The target is a universal stress protein from Carnobacteriaceae. Its binding site centres on a strand near the C-terminus, flanked by a helix, loops and the N-terminal segment.

Target sequence: MDMSEYKSILVPVDGSETSISAFKQGVHIAERNKADLYLVAILDKMDNAEEAAQLQKDKDSLFDELDRYARAHGVAVHKDMRTGDPKELISKDLLEEWNIDLIVMGATGKGAIAKLVVGSVTNHVIRNAPCDLLIVRKSQQTDF

The starting design is a 63-residue minibinder: DILDYLKSLPGKRIIFDLEDLREDYEGKSDEEILEIAKEFAKKIGAEAFIFGDFIVLKFPRSQ

Structure prediction before any mutation:
């Protein structure tokens, strides 16, 4: 996929197959465009320190795997973990912080276009984010 | 050039790879997939069209 205008790309991941597929597509775009690529995981606020530590450890492991994938394609990744509301972070705060011009997100379920009108983080981002959004539907290139 | 066309569109764009959608909607033609996209675009205040290898939902430019 050649989308040469985009130079600052945000990929939120939650560990789902489609979010990982979205990241791999973001790597390919960043490779072709020589763009900045931002990988973010947004963590639920936890009162229990043990639960918070385990969630952090799970996301660290995921980030290590995704970083290896990006390095295999010659792409450096800006990695960050945030606690907060993913709707607000993705549709506003992170876009302003990193001057994002493309968000790449996964969608799940049959008829993902239909699901985009039902209240989800992706649907909120579609309606509210000021920049373009690429929706990744399948895990095709993710096996590569 | 598809990217030059996409840059010329006013407002925000939501982009789907048409090949992804063909695989999701196995057995449907591109025109049938576009009609599904148009129905959803209408509900969210956007217009839908095929451009090259993509379906694009384009929102009107914000005031």
């Amino acid at each position: 996929m050649d989308m040469s205008e985009y130079k600052s790309i945000l990929v939120p991941v939650d560990g789902s197959e489609t979010s990982i597929s979205a990241f791999k597509q973001g790597v390919h775009i960043a490779e072709r465009n020589k763009a900045d690529l931002y990988l973010v995981a947004i963590l639920d606020k936890m009162d229990n320190a043990e639960e918070a530590a385990q969630l952090q450890k799970d996301k660290d492991s995921l980030f290590d795997e995704l970083d290896r994938y990006a390095r295999a394609h010659g792409v450096a990744v800006h990695k960050d973990m945030r606690t907060g509301d993913p709707k607000e972070l993705i549709s506003k705060d992170l876009l302003e912080e990193w001057n994002i011009d493309l968000i790449v997100m996964g969608a799940t379920g049959k008829g993902a276009i239909a699901k985009l009108v039902v209240g989800s983080v992706t649907n909120h981002v579609i309606r509210n984010a000021p920049c373009d959004l690429l929706i990744v539907r399948k895990s095709q290139q993710t096996d590569f | 050039d598809i990217l030059d066309y996409l840059k010329s569109l006013p407002g925000k764009r939501i982009i789907f790879d048409l090949e992804d959608l063909r695989e999701d909607y196995e057995g449907k033609s591109d025109e049938e997939i576009l009609e599904i996209a148009k129905e959803f675009a209408k509900k969210i205040g956007a217009e839908a069209f095929i451009f090259g290898d993509f379906i694009v939902l384009k929102f009107p430019r914000s005031q």

The binder's first strand pairs with the backbone of target L133 and I135, while its helices reach target I113, R127 and R137. All structures here are predicted, and every binding outcome is computed from their interfaces rather than measured. Each candidate is built on the current lead, the best design so far, and compared with it.

## Candidate 1: positions 13 and 40

The binder is changed by R to L at position 13 and F to Y at position 40, and predicted binding is enhanced. In the first strand, leucine gives up arginine's salt bridges to target E5 and D132 but keeps the backbone hydrogen bonds to D132 and L133, so those bridges appear dispensable. In the third helix, the ring at position 40 moves from target I113 and A114 to L116. Either substitution could be responsible, and both carry forward in the new lead.

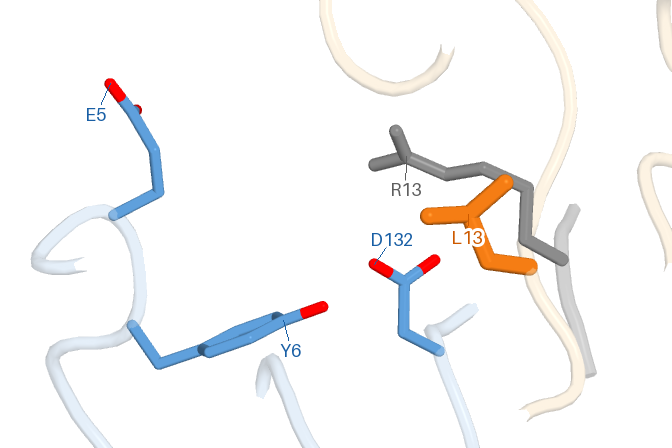
R to L at position 13, with the old side chain gray, the new one orange and target E5, Y6 and D132 blue. The close-ups each come from a single predicted structure, whose polar contacts are dashed; the text follows the consensus of the predictions, so the two can differ.

## Candidate 2: positions 19 and 25

Our model estimates that E to Y at position 19 with Y to F at position 25 leaves binding about the same. Position 19, in the second helix, has no lasting target contact with either side chain. The loop ring at 25 trades a light touch on target I113 and A114 for contact with G111. Neither substitution is kept.

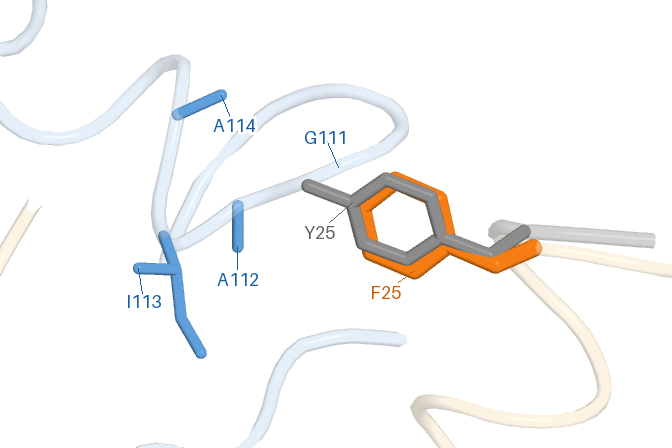
Y to F at position 25, with target G111, A112, I113 and A114.

## Candidate 3: positions 16 and 23

F to W at position 16 with E to D at position 23 leaves the binder's predicted hold far looser. In the first strand, tryptophan retains phenylalanine's contact with target I135 and adds L116 and V118. Either acid at 23 only grazes target K138. These contacts do not explain the loss, though the larger ring may fit awkwardly. The current lead stays.

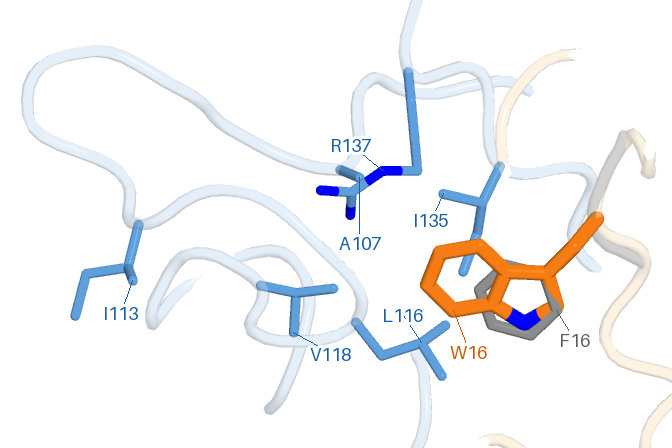
F to W at position 16, with target L116, V118 and I135.

## Candidate 4: positions 17 and 44

The substitutions are D to S at position 17 and I to V at position 44, and predicted binding is impaired. Serine loses aspartate's hydrogen bond to target S139, and the shorter valine loses a faint contact with target I126 and R127. Binder K12 and I14 also lose packing, suggesting a less well seated first strand. Both substitutions are dropped.

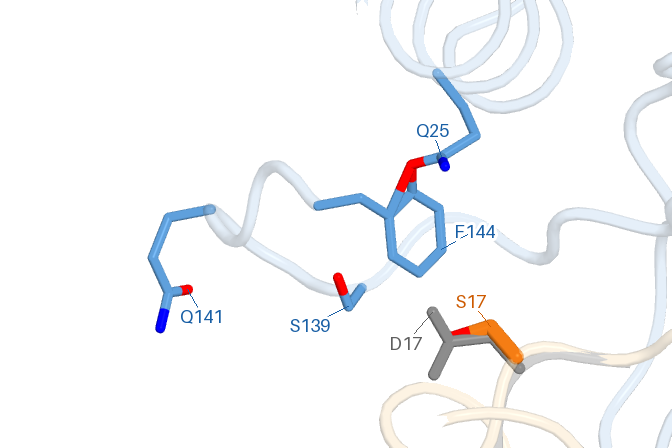
D to S at position 17, with target Q25, S139, Q141 and F144.

## Candidate 5: positions 16 and 51

Our model estimates that F to Y at both positions 16 and 51 diminishes binding. Binder Y16 still meets target I135 and also reaches I113, while position 51, in the second strand, makes no stable contact before or after. A hydroxyl among nonpolar side chains may be costly to bury, but its effect is not isolated here. The current lead is retained.

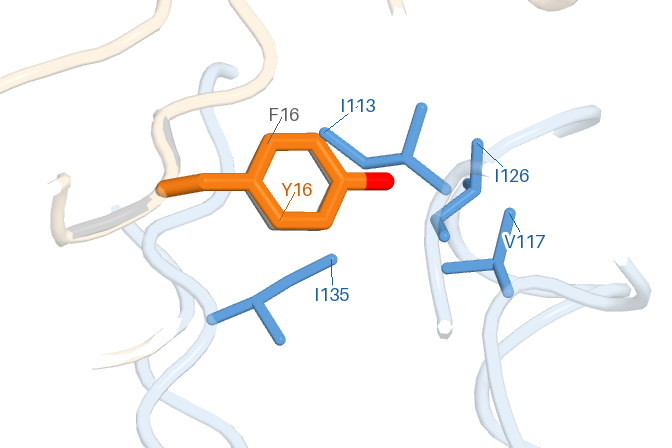
F to Y at position 16, with target I113, V117, I126 and I135.

## Candidate 6: positions 13 and 16

L to V at position 13 with F to L at position 16 makes the modelled hold far looser. In the current lead, these residues rest against target D132 and I135 respectively. The candidate cannot be placed reliably on the target, so there are no new contacts to interpret, and it is set aside.

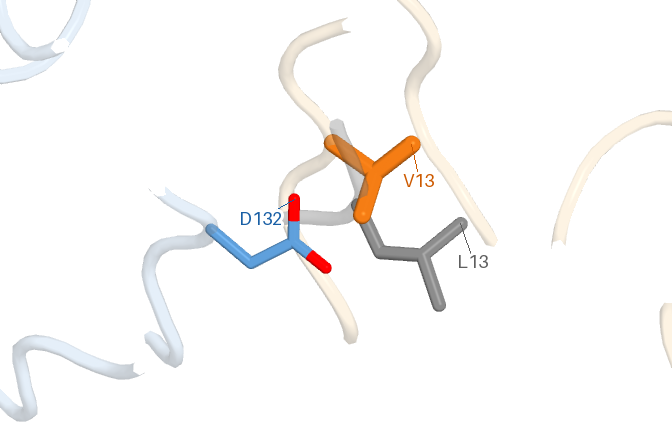
L to V at position 13, with target D132.

## Candidate 7: positions 16 and 17

The binder takes F to V at position 16 and D to L at position 17, and weaker predicted binding follows. Valine still contacts target I135 but offers less surface than a phenyl ring. Leucine cannot supply aspartate's side-chain hydrogen bond to target S139 and only brushes I135. Either loss might matter, and neither substitution is kept.

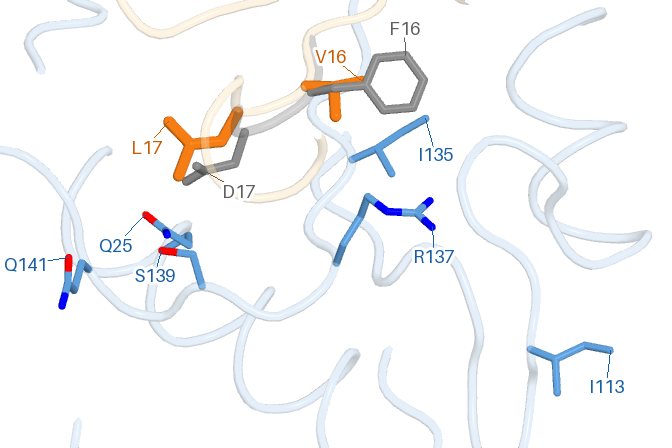
F to V at position 16 and D to L at position 17, with target I113, I135 and S139.

## Candidate 8: positions 21 and 36

By our model's estimate, L to E at position 21 with I to V at position 36 reduces binding. Neither helical position engages the target steadily in the current lead. Now binder E21 hydrogen-bonds to the backbone of target I113, and binder V36 meets target A114. Binder D4, however, comes close to the like charge of target E5. That repulsion, or poorer packing within the binder, may outweigh the gains. The lead is unchanged.

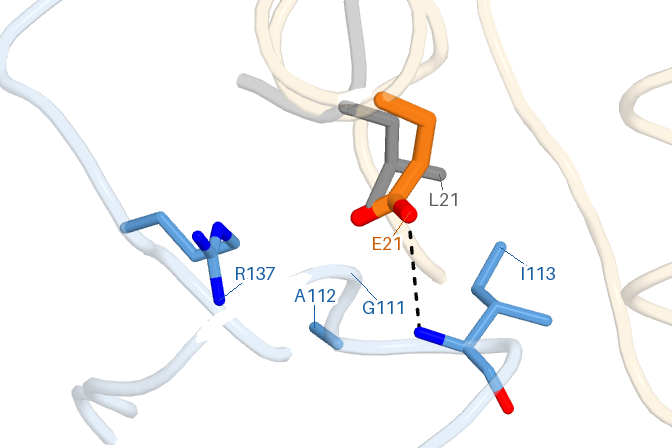
L to E at position 21, with target G111, A112, I113 and R137.

## Candidate 9: positions 14 and 44

I to K at position 14 with I to R at position 44 greatly loosens the predicted hold. Binder I14 lies against target I126 and L133 in the current lead, and binder I44 skims target I126 and R127. No reliable arrangement emerges for the candidate, which is discarded. Plausibly, lysine brings charge into a nonpolar patch, and arginine is repelled by target R127.

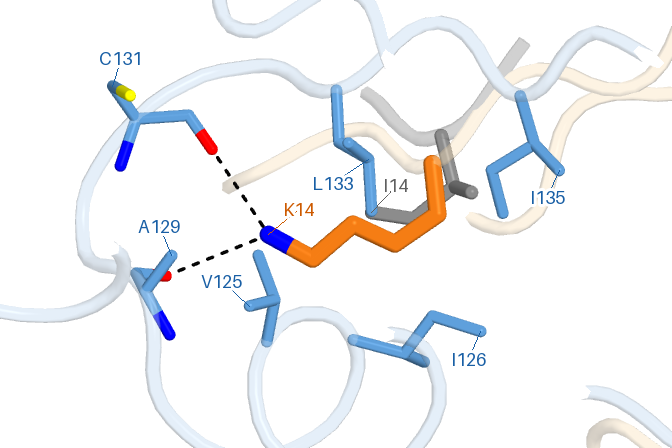
I to K at position 14, with target I126, L133 and I135.

## Candidate 10: positions 15 and 23

The binder is changed by I to R at position 15 and E to W at position 23, and computed binding suffers. Arginine preserves the strand pairing but exchanges isoleucine's packing against target L134 and F144 for contact with target M3 and a hydrogen bond to target Y6. Position 23 moves from grazing target K138 to resting on Q140. The new contacts may not repay the lost nonpolar ones. Neither substitution carries forward.

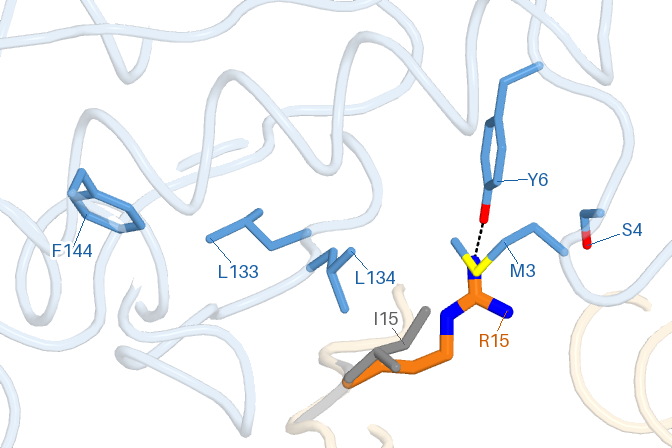
I to R at position 15, with target M3, Y6, L134 and F144.

## Candidate 11: positions 43 and 59

Our model estimates that K to E at position 43 with F to K at position 59 boosts binding. Position 43, in the third helix, previously had no steady partner and now makes a backbone hydrogen bond to target R127. In the third strand, lysine lies against that arginine, whereas phenylalanine only brushed target I126. Binder I14, I36 and Y40 also gain nonpolar contacts, so the pair may help the binder settle more closely. This becomes the current lead.

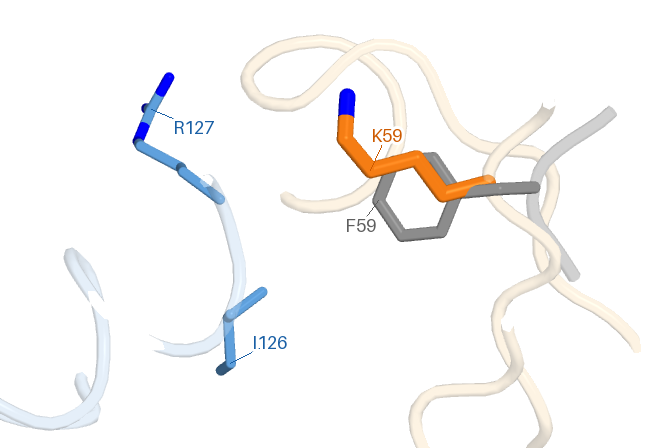
F to K at position 59, with target I126 and R127.

## Candidate 12: positions 20 and 43

D to G at position 20 with E to H at position 43 leaves the expected hold looser. Binder D20 hydrogen-bonds to the backbone of target R137 and nestles against R137 and K138. Glycine scarcely reaches them and also tends to destabilize helices. At 43, the hydrogen bond to target R127 disappears. Either loss could account for the result, and the current lead stands.

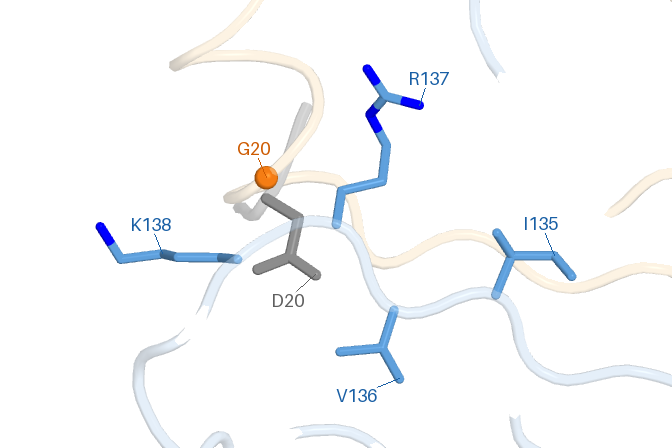
D to G at position 20, with target I135, V136, R137 and K138.

## Candidate 13: positions 7 and 24

The binder receives K to R at position 7 and D to E at position 24, with no net effect on predicted binding. Both keep their charge and their salt bridges, to target D132 and R137 respectively, which may explain the tolerance. Position 7 shifts from target S4 to E5 and Y6, and glutamate adds a hydrogen bond to the backbone of target G111. Neither is adopted.

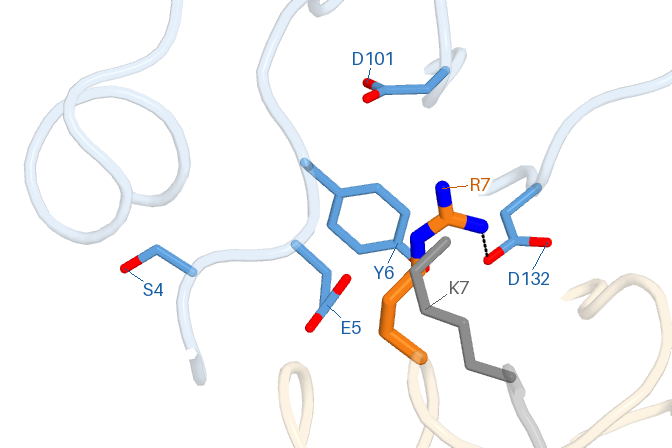
K to R at position 7, with target S4, E5, Y6 and D132.

## Candidate 14: positions 4 and 24

Our model finds that D to N at position 4 with D to E at position 24 hardly alters binding. In the first helix, binder D4 has no steady partner, and asparagine only skims target S4 and E5. The longer acid at 24 again keeps the salt bridge to target R137. The current lead remains.

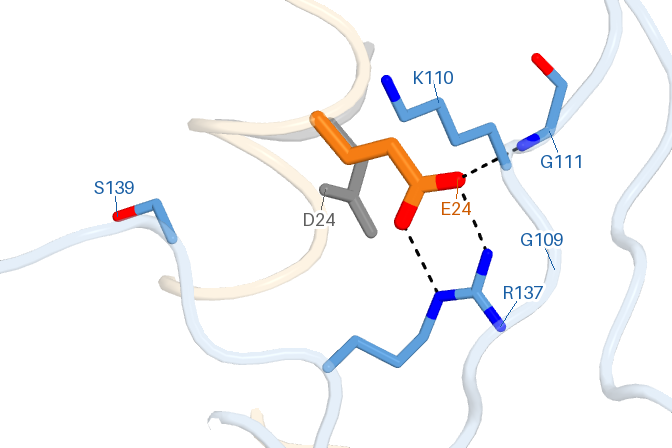
D to E at position 24, with target G111 and R137.

## Candidate 15: positions 24 and 44

D to E at position 24 with I to V at position 44 leaves the predicted hold about as it was. The salt bridge to target R137 persists, and valine keeps isoleucine's contact with target R127 while adding I126. This hints that serine caused the loss in candidate 4, although the lead was different then. Neither substitution is retained.

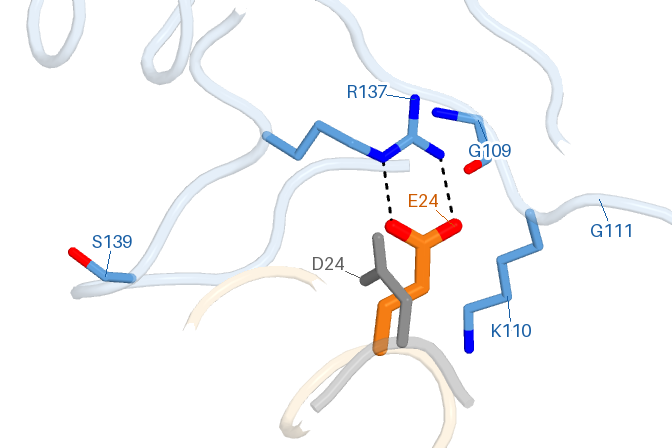
D to E at position 24, with target K110, R137 and S139.

## Candidate 16: positions 16 and 37

The substitutions are F to L at position 16 and A to Y at position 37, and modelled binding is impaired. Leucine keeps target I135 but loses the ring's contacts with target L116 and R137. Tyrosine loses alanine's faint touch on target L116, and its bulk may disturb the third helix. The binder shifts, bringing its D1 into a salt bridge with target R32 while its K59 leaves target R127. The candidate is dropped.

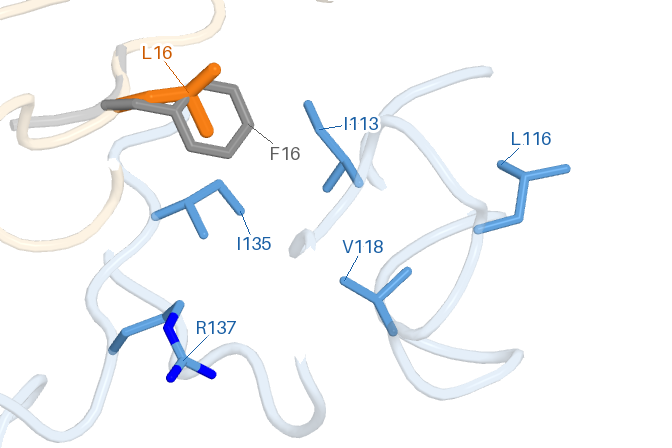
F to L at position 16, with target L116, I135 and R137.

## Candidate 17: positions 3 and 43

Our model estimates that L to M at position 3 with E to A at position 43 does not appreciably change binding. Methionine grazes target D2, where leucine had no lasting contact. With alanine, the backbone hydrogen bond to target R127 fades to a light touch, suggesting that neither this bond nor the acid is essential. The current lead stays.

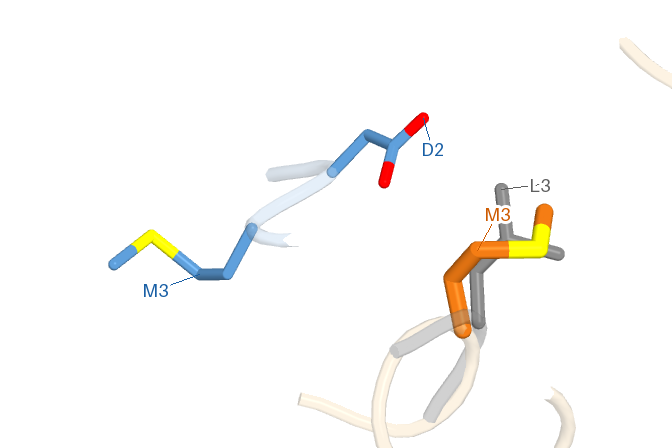
L to M at position 3, with target D2 and M3.

## Candidate 18: positions 17 and 61

D to I at position 17 with R to Y at position 61 leaves the predicted hold tighter. In the current lead, binder D17 only brushes target I135, without its earlier bond to target S139. Isoleucine lightly touches target Q25, L134, I135, V136 and T142, a partly nonpolar setting that may suit it better than a charge. Loop position 61 goes from no steady contact to grazing target P130. Such faint contacts leave the cause uncertain. Both substitutions are kept.

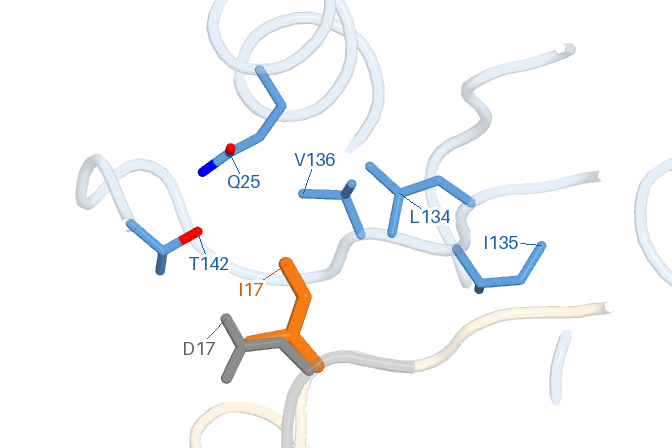
D to I at position 17, with target Q25, L134, I135, V136 and T142.

## The resulting design

Candidate 18 is the best overall, with predicted binding far better than the start. It carries L13, I17, Y40, E43, K59 and Y61.

Final sequence: DILDYLKSLPGKLIIFILEDLREDYEGKSDEEILEIAKEYAKEIGAEAFIFGDFIVLKKPYSQ

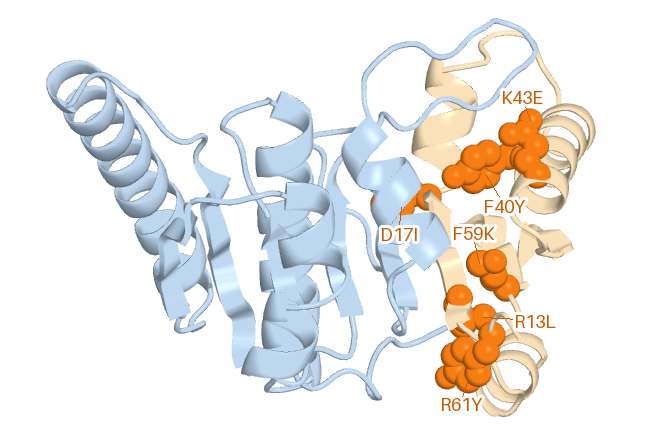
The final complex, with the target pale blue, the binder pale orange and side chains that differ from the start as orange spheres.

## What this target wants

The predictions favor a binder strand paired with the backbone of target L133 and I135, with nonpolar side chains on both faces. Binder I14 meets target I126, L133 and I135, binder I15 meets target L134 and F144, and binder F16 meets target L116, V118 and I135. Leucine at 13 and isoleucine at 17 extend this nonpolar run, and binder K12 hydrogen-bonds to the backbone of target I126 and A129.

Around the strand, the favored design has acids at 20 and 24 facing target R137, and a positive charge at 7 facing target D132. Binder Y25, I36 and Y40 cover target L116, with Y40 also hydrogen-bonding to target N123, while binder I44 and K59 lie against target R127.

Because substitutions come in pairs, individual effects remain inferences. Still, every candidate that replaces binder F16 fares worse, whether the side chain is larger, smaller or more polar. The predictions also argue against positive charge at 14 or 15 and glycine at 20, and against trading nonpolar packing along the strand for extra contacts at the rim.